User: A phenylalanine near the end of the chain marks the site on my target, a nucleoside triphosphate pyrophosphatase from Campylobacteraceae.

Target: MIVLASSSASRAMILREYGVEFIQVSLDYDEEFDTNLPPAKYAMSIVNNKAKQFFDKFKNQYERVLFADSSVAACGKILGKATDEAHARYMLELQSGNLTSVYTAMKFISPNISIDMLSIASYKFAKFNSSHLDEYIASGLWKDKAGAMMIEGFNKIYIEQESGNKPTAMGLDIINLKAFL

Starting minibinder: MSYQLLIIIRAKTDSDADNALSIIRKNPKEQTKNGNVIAYIESIIILRDKDDDGEDQIILIITVRYTELDR

Predicted starting complex, target first:
């Protein structure tokens, strides 16, 4: 039985879709990290800190535990969750016409092995139509999304090139991770 | 386009490390939309070290490269 140490509905849905049995046990993690780190290092640092906090609280209560974190980066900046409409617009303007990458860091801890995995899904977007962007910002659908990005929504029609697998962009590279679970 | 997967595995025993490496060598081809991806192991580094409790462990540092193919 695997513990998903994340409150993410997206990661839970990915595990269910791929037939992995799990329970969710998560914390209100402290995720303060230096956004000047390279995106890959930033994502891995958050996952390492989540694991430390989880085991500090639960000790050896759970033996097979999966942690994950995803960071969105564009124009050399790590894009967090928007604080307001102006911030959402700013981050979407960094994506417009540019390469945007999702760095998904994963850590799986088990009695016999532990695994750190870093997967990247990338998208080259066309320039966003300004009236469509205005509509998206007004819709509020960007809330609680890193970079205000909706790869299955607003952003989808602008994809010119992509690499990496879609589960990685959604928060968990189950394609490469499942064989170890 | 091509991309990398970085994997770091820490195993307690040689048998656990061998099993993990076997899984990686059998890694299935990843598919992109309407295409096939070749996956190959770009590098493997094997180290012996101590874990946080001072116990021996084997560390596998593996990069896998994915390259999209025309079908």
């Amino acid at each position: 039985m695997i513990v998903l140490a994340s409150s993410s509905a997206s990661r839970a849905m990915i595990l269910r879709e791929y037939g992995v049995e799990f329970i969710q046990v998560s914390l209100d993690y402290d995720e303060e990290f230096d956004t000047n780190l390279p995106p890959a290092k930033y994502a891995m640092s958050i996952v390492n800190n989540k694991a430390k906090q989880f085991f500090d609280k639960f000790k050896n209560q759970y033996e097979r535990v999966l942690f994950a974190d995803s960071s969105v980066a564009a124009c050399g900046k790590i894009l967090g969750k928007a604080t307001d409409e102006a911030h959402a617009r700013y981050m979407l303007e960094l994506q417009s016409g540019n390469l945007t990458s999702v760095y998904t860091a994963m850590k799986f801890i088990s009695p016999n092995i532990s695994i750190d995995m870093l997967s990247i899904a990338s998208y080259k977007f066309a320039k966003f139509n300004s009236s469509h962007l205005d509509e998206y910002i007004a819709s509020g659908l960007w809330k609680d999304k890193a970079g205000a990005m909706m790869i299955e929504g607003f952003n989808k029609i602008y994809i010119e090139q992509e690499s990496g697998n879609k589960p990685t962009a959604m928060g968990l590279d189950i394609i490469n991770l499942k064989a170890f679970l | 386009m091509s991309y990398q997967l970085l994997i770091i595995i820490r195993a307690k025993t040689d048998s656990d490390a061998d099993n993990a490496l076997s899984i990686i060598r059998k890694n299935p081809k990843e598919q992109t939309k309407n295409g096939n991806v070749i996956a190959y192991i770009e590098s493997i580094i094997i180290l012996r070290d101590k874990d946080d409790d001072g116990e021996d462990q084997i560390i596998l540092i593996i990069t896998v490269r994915y390259t999209e193919l025309d079908r």

How do they meet?

Advisor: All structures and outcomes here are computed, not measured, and may be mistaken. The binder's first strand pairs through backbone hydrogen bonds with target Ser114, Asp116 and Leu118, while its helix lies against target Ala179 and that phenylalanine, Phe180. Each binder mutant is made from and compared with the baseline, the best design so far.

User: What about Met1 to Gln, Ile7 to Met, Asp16 to Leu and Glu30 to Asp?

Advisor: They are predicted to be neutral, so the baseline stays. Binder Met7 keeps target Met117 and also reaches Phe180, but contacts with target Ser163, Ile113 and Ala179 disappear. Gains and losses may cancel.

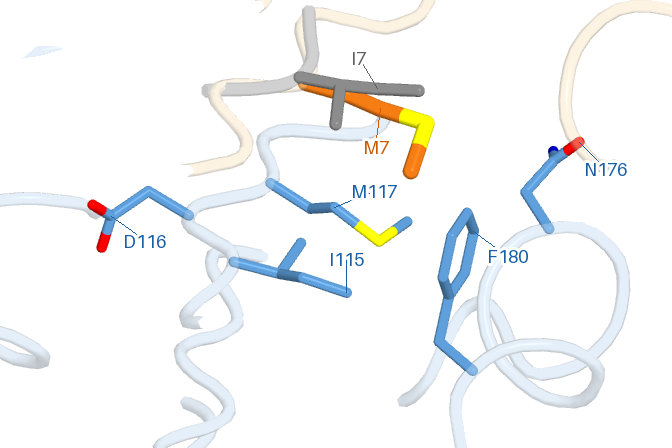
Ile7 to Met, with the old side chain gray, the new one orange, and target residues including Met117 and Phe180 blue. Throughout, dashed lines are the polar contacts of just the one model drawn; the text counts only contacts that most of the models share.

User: And Met1 to Trp, Leu6 to Val, Ile9 to Trp and Ala11 to Arg?

Advisor: This mutant ranks far worse and has no reliable placement on the target. Binder Ile9 normally nestles among target Ile113, Ile115 and Phe180. Tryptophan may be too large there, though any of the edits could contribute.

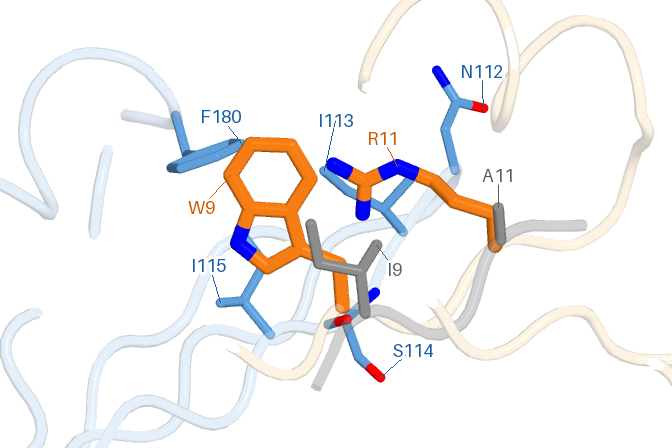
Ile9 to Trp and Ala11 to Arg, overlaid on the earlier pose beside target Asn112, Ile113, Ile115 and Phe180.

User: How do Ala20 to Gln, Ile23 to Glu, Ile24 to Leu and Glu30 to Tyr fare?

Advisor: Predicted binding is much weaker, and no dependable complex emerges. Binder Ile23 and Ile24 cover target Phe180 in the baseline, with Ala20 at its edge. Polar side chains at 20 and 23 probably suit that greasy surface poorly.

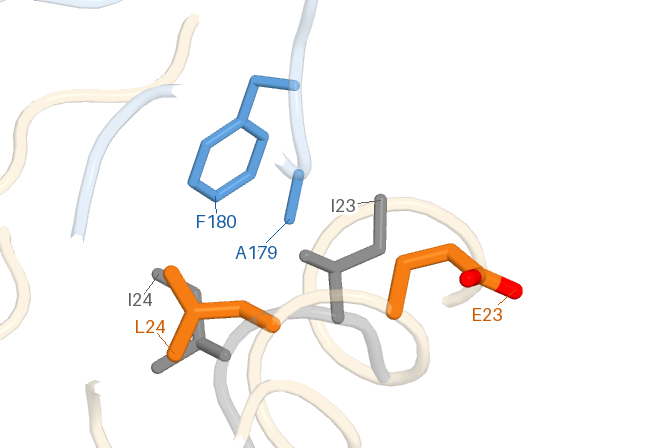
Ile23 to Glu and Ile24 to Leu, overlaid on the earlier pose beside target Ala179 and Phe180.

User: What about Leu5 to Val, Arg25 to Lys, Lys33 to Glu and Tyr66 to Phe?

Advisor: This ranks better, and all four edits enter the baseline. Binder Val5 keeps target Met117 but releases Ser119 and Asn176. Binder Phe66, lacking tyrosine's hydroxyl, rests against target Asn176 instead of hydrogen bonding to it. The trimmed side chains may fit that area more easily. Positions 25 and 33 make no lasting contact, but their share is unknown.

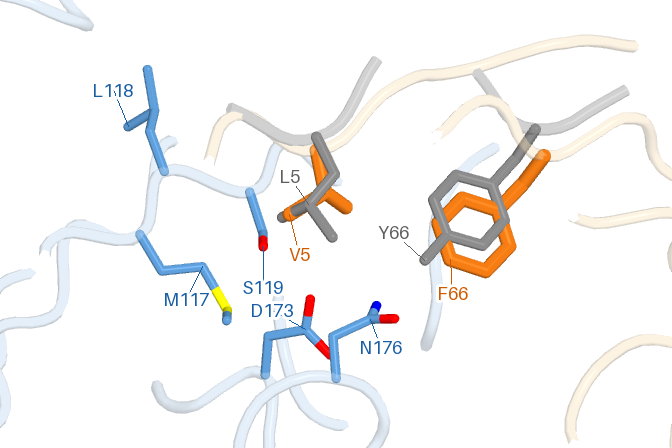
Leu5 to Val and Tyr66 to Phe, near target Met117, Ser119 and Asn176.

User: And Asp16 to Leu with Ile23 to Tyr?

Advisor: The modelled interaction gets much weaker. Binder Leu16 still meets target Asn112, but Tyr23 keeps target Ala179 while losing Phe180, and binder Asn27 loses its hydrogen bond to target Asn176. Since Leu16 also appears in a neutral mutant, the bulky tyrosine is the likelier cause.

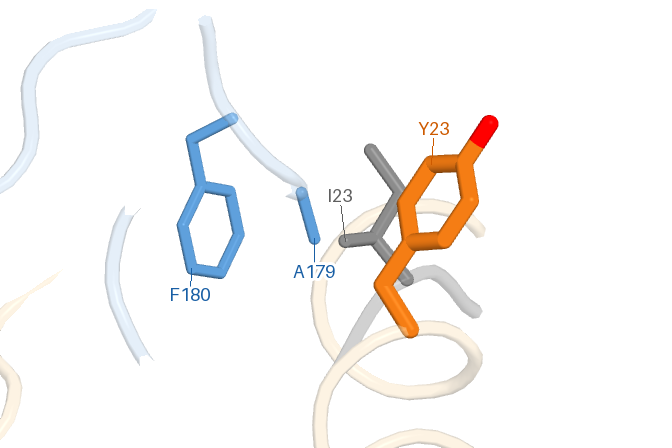
Ile23 to Tyr, beside target Ala179 and Phe180.

User: What do Thr63 to Ile and Thr67 to Ile do?

Advisor: They are predicted to be beneficial, and both join the baseline. Neither position steadily touches the target, before or after. Nearby, binder Glu68 gains contact with target Ser163, while binder Phe66 eases away from target Asn176. Isoleucine may help settle the third strand, but the contacts offer no direct explanation.

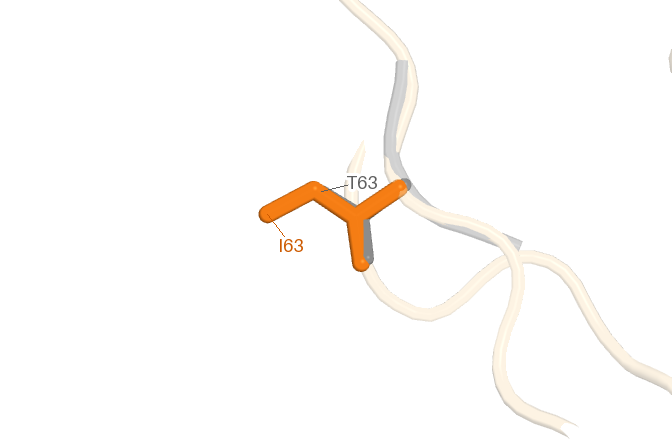
Thr63 to Ile, with no target residue close enough to draw.

User: How about Ile9 to Val and Asp16 to Glu?

Advisor: Predicted binding is about the same, so neither is kept. The shorter binder Val9 holds target Ile113 and Ile115 but misses Phe180. Binder Glu16 stays against target Asn112, where binder Lys12 now also rests.

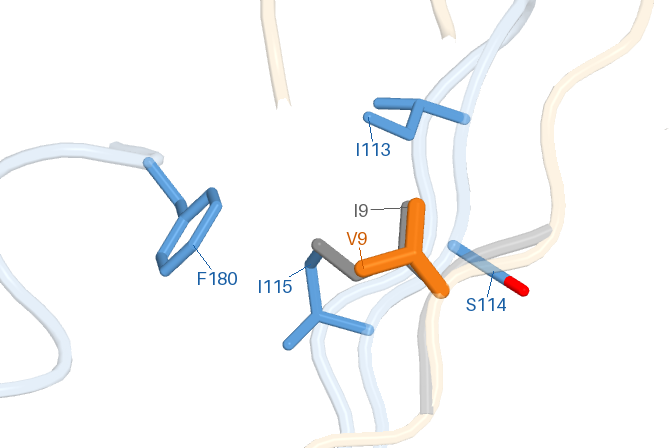
Ile9 to Val, among target Ile113, Ile115 and Phe180.

User: And Ile9 to Val with Ile41 to Val?

Advisor: This ranks level with the baseline, which stays. Binder Val9 again loses only target Phe180, and position 41 has no steady contact either way. The pocket seems to tolerate a slightly smaller hydrophobic residue.

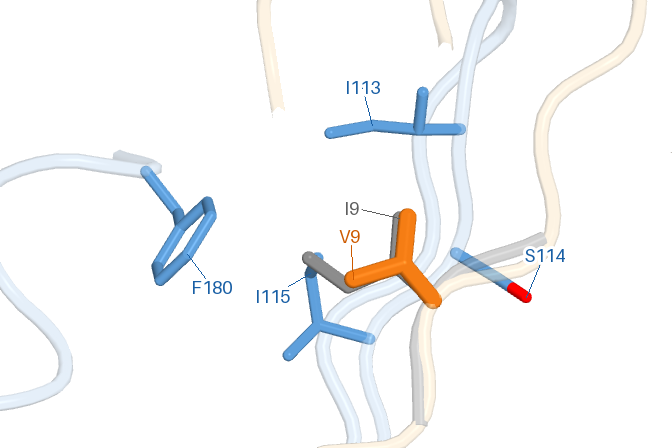
Ile9 to Val, with target Ile113, Ser114, Ile115 and Phe180.

User: What happens with Ala20 to Leu and Phe66 to Asp?

Advisor: The pair is expected to hurt greatly. Binder Leu20 reaches target Ile113 and Phe180, and binder Asp66 bonds to the backbone of target Gly164. However, the binder shifts, and its Gln31 and Glu68 lose hydrogen bonds to target Asn176 and Gly164, respectively. Added bulk or the replacement of a ring with a charge may disturb its seating.

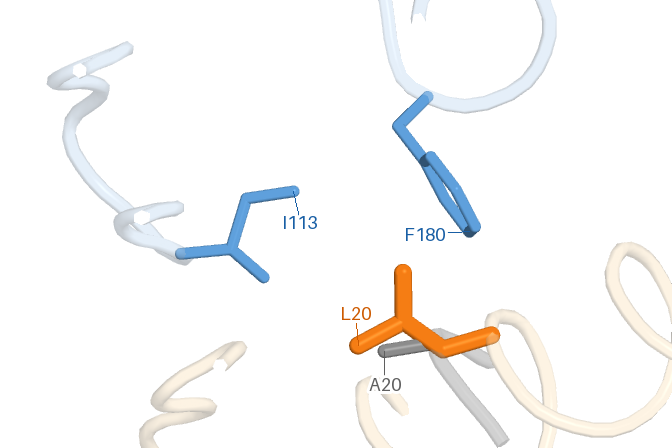
Ala20 to Leu, beside target Ile113 and Phe180.

User: And Leu6 to Phe with Ile8 to Leu?

Advisor: These are predicted to be neutral and are not carried forward. Both positions keep their backbone bonds, to target Leu118 and Asp116, and the new ring also leans on Leu118. Strand pairing uses main-chain atoms, which may explain the tolerance.

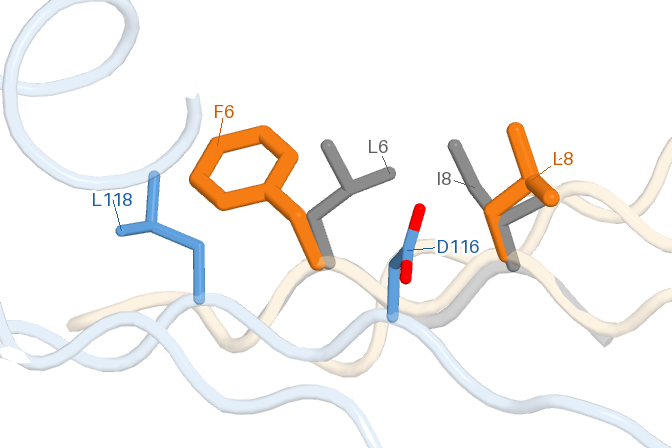
Leu6 to Phe and Ile8 to Leu, beside target Asp116 and Leu118.

User: What about Ile9 to Asn and Arg10 to Pro?

Advisor: The mutant ranks far worse. The binder sits differently, without the hydrophobic contacts of its Ile9, or Arg10's backbone bond to target Ser114 and salt bridge to target Asp116. Asparagine is polar and proline lacks the amide hydrogen used in strand pairing, so either could be responsible.

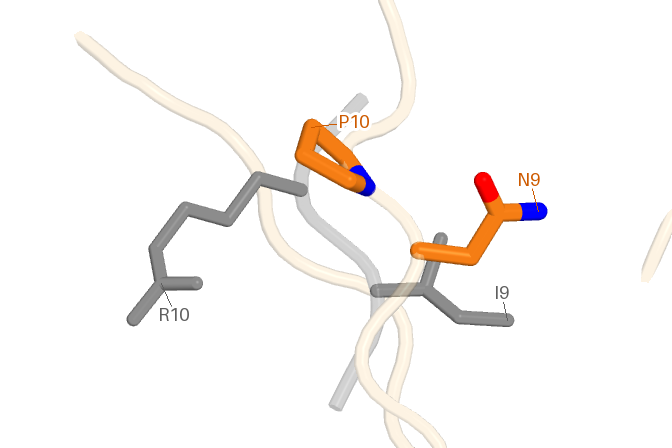
Ile9 to Asn and Arg10 to Pro, with the old binder overlaid on the new pose and no target residue near enough to draw.

User: How do Tyr3 to Leu, Arg10 to Thr, Asp16 to Thr and Ile23 to Tyr compare?

Advisor: They are predicted to be strongly deleterious. Binder Thr10 keeps the backbone bond but cannot form the salt bridge. Binder Leu3 moves from target Gly164 to Ile120, Thr16 moves from target Asn112 to Ile113, and binder Glu68 loses its hold. Binder Tyr23 retains target Ala179 and Phe180 and bonds to the backbone of Ile175, so losing Phe180 cannot explain both Tyr23 mutants.

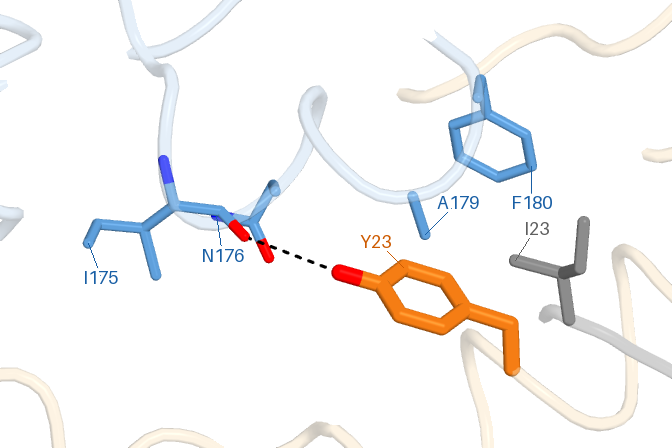
Ile23 to Tyr, near target Ile175, Asn176, Ala179 and Phe180.

User: And Val5 to His, Ile7 to Arg, Arg10 to Tyr and Asp16 to Phe?

Advisor: Predicted binding is far weaker. The binder shifts, and all four positions lose steady contact. Binder Val5 and Ile7 normally lie against target Met117, whose nonpolar side chain probably makes a poor partner for histidine and arginine. Losing the salt bridge may add to the cost.

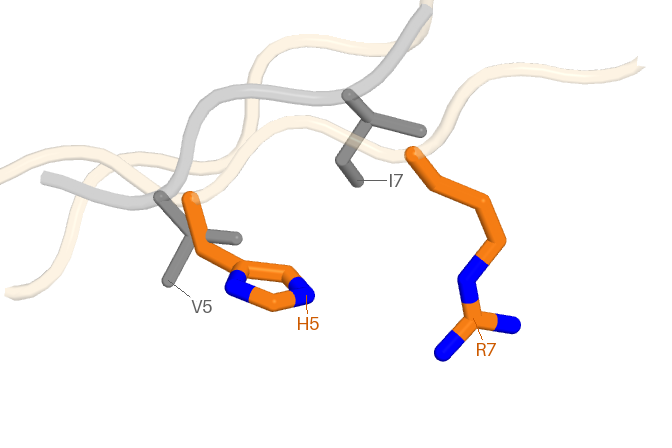
Val5 to His and Ile7 to Arg, with the old binder overlaid on the new pose and no target residue in drawing range.

User: What about Gln4 to Arg, Ala11 to Leu, Ala20 to Phe and Ile24 to Gly?

Advisor: The modelled interaction gets far weaker. The binder moves, its position 24 leaves target Phe180, and its Lys12 and Asp16 release the target loop at Pro111 and Asn112. Glycine removes a packing side chain and may loosen the helix, while the replacements for alanine could crowd the interface.

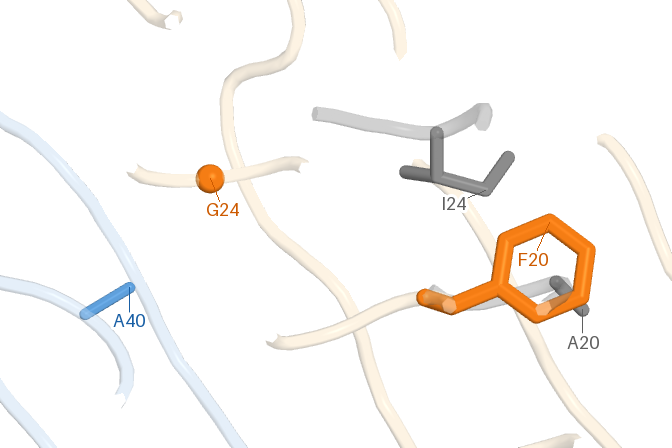
Ile24 to Gly and Ala20 to Phe, with the old binder overlaid on the new pose near target Ala40.

User: And Leu6 to Ile with Ile9 to Arg?

Advisor: This is expected to hurt severely. The binder adopts another pose, losing position 6's backbone bond to target Leu118 and position 9's hydrophobic contacts. A long, charged arginine in a nonpolar pocket is the likelier problem, though it is not tested alone.

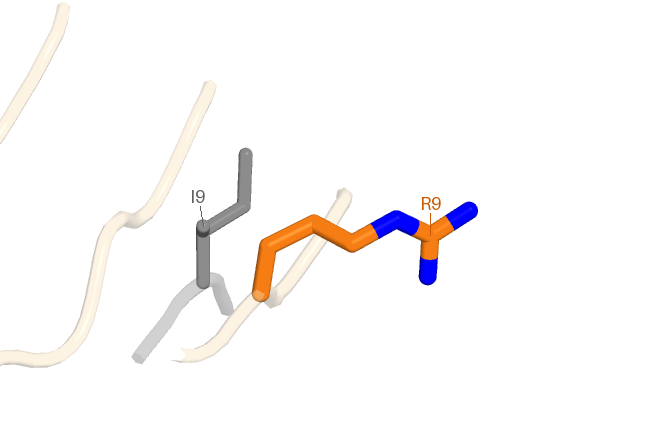
Ile9 to Arg, with the old binder overlaid on the new pose and no target residue close enough to show.

User: What do Leu6 to Met, Asn27 to Gln, Gln31 to Glu and Phe66 to Leu do?

Advisor: Together they rank worse. Binder Met6 and Leu66 add packing against target Leu118 and Asn176, and position 27 still only grazes the target. Binder Glu31 stays on target Ile175 but loses the hydrogen bond to Asn176, perhaps because its side chain cannot donate one. Binder Glu68 also releases target Ser163 and Gly164.

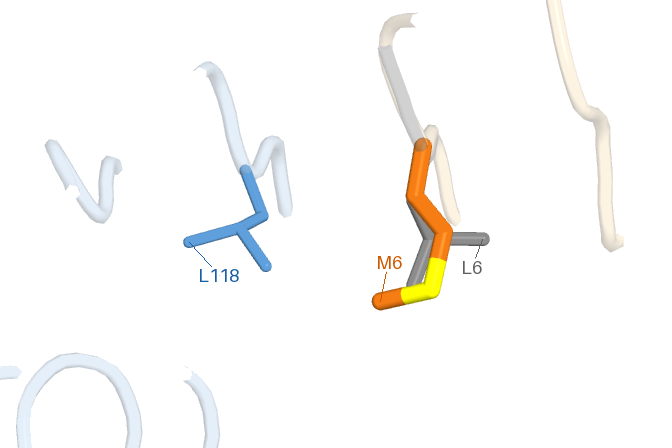
Leu6 to Met, beside target Leu118.

User: How about Leu6 to Ala, Asp16 to Thr, Ala20 to Arg and Ile23 to Trp?

Advisor: The set is predicted to be highly deleterious, leaving no trustworthy pose to inspect. Arginine and tryptophan may overcrowd the helix face near target Phe180, and alanine may weaken the strand that pairs with target Leu118.

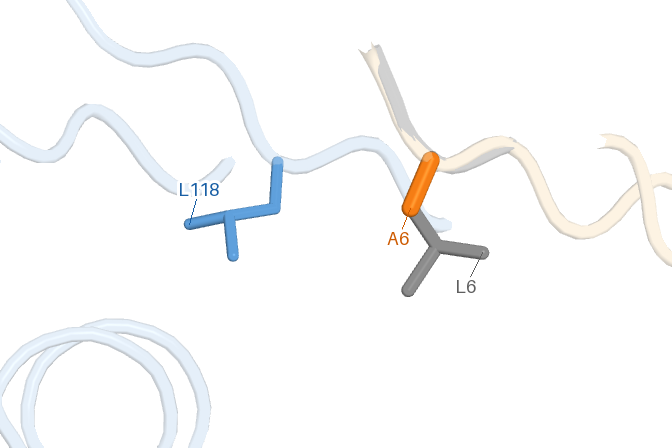
Leu6 to Ala, beside target Leu118.

User: And Tyr3 to Leu with Glu68 to Thr?

Advisor: Predicted binding is weaker. Binder Leu3 trades target Gly164 for Ile120, Ser122 and Ser163. The shorter binder Thr68 loses target Ser163 and the bond to Gly164, and binder Gln31 loses its bond to target Asn176. New contacts, including binder Glu30 with target Asn165, apparently do not compensate.

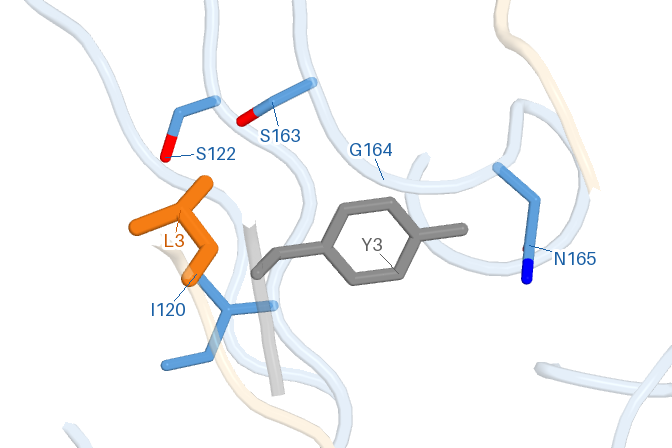
Tyr3 to Leu, near target Ile120, Ser122, Ser163 and Gly164.

User: Which design is best overall?

Advisor: The baseline carrying Leu5 to Val, Arg25 to Lys, Lys33 to Glu, Thr63 to Ile, Tyr66 to Phe and Thr67 to Ile. It ranks far better than the start, with a confidently predicted interface.

Final sequence: MSYQVLIIIRAKTDSDADNALSIIKKNPKEQTENGNVIAYIESIIILRDKDDDGEDQIILIIIVRFIELDR

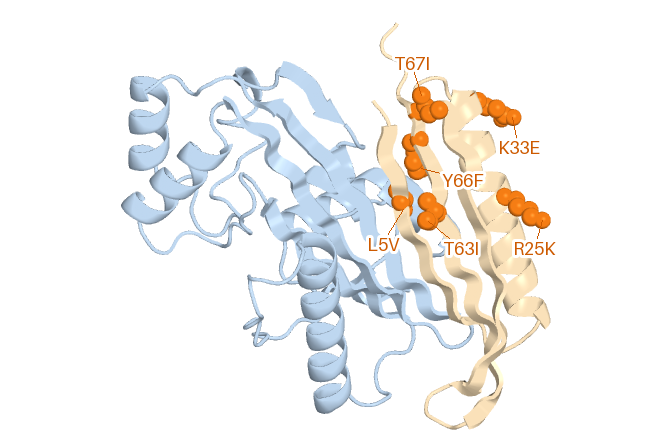
The final complex, with the target pale blue, the binder pale orange and side chains that differ from the start as orange spheres.

User: What does this target want from a binder?

Advisor: The predictions favor a strand paired through binder positions 6, 8 and 10 with target Leu118, Asp116 and Ser114, with binder Arg10 adding a salt bridge and Lys12 holding the adjoining target loop. They favor hydrophobic side chains at binder 5 and 7 against target Met117, and isoleucine or valine at 9 against target Ile113 and Ile115.

On the binder's helix, they favor a small Ala20, Ile23 and Ile24 over target Phe180, and Gln31 bonding to target Asn176. On its third strand, they favor Ile63, Phe66 and Ile67, with Glu68 reaching target Ser163 and Gly164.

Since the edits come in groups, what to avoid is an inference: polar or charged residues on the hydrophobic patches, bulk at binder positions 9, 20 and 23, proline in the pairing strand and glycine at 24.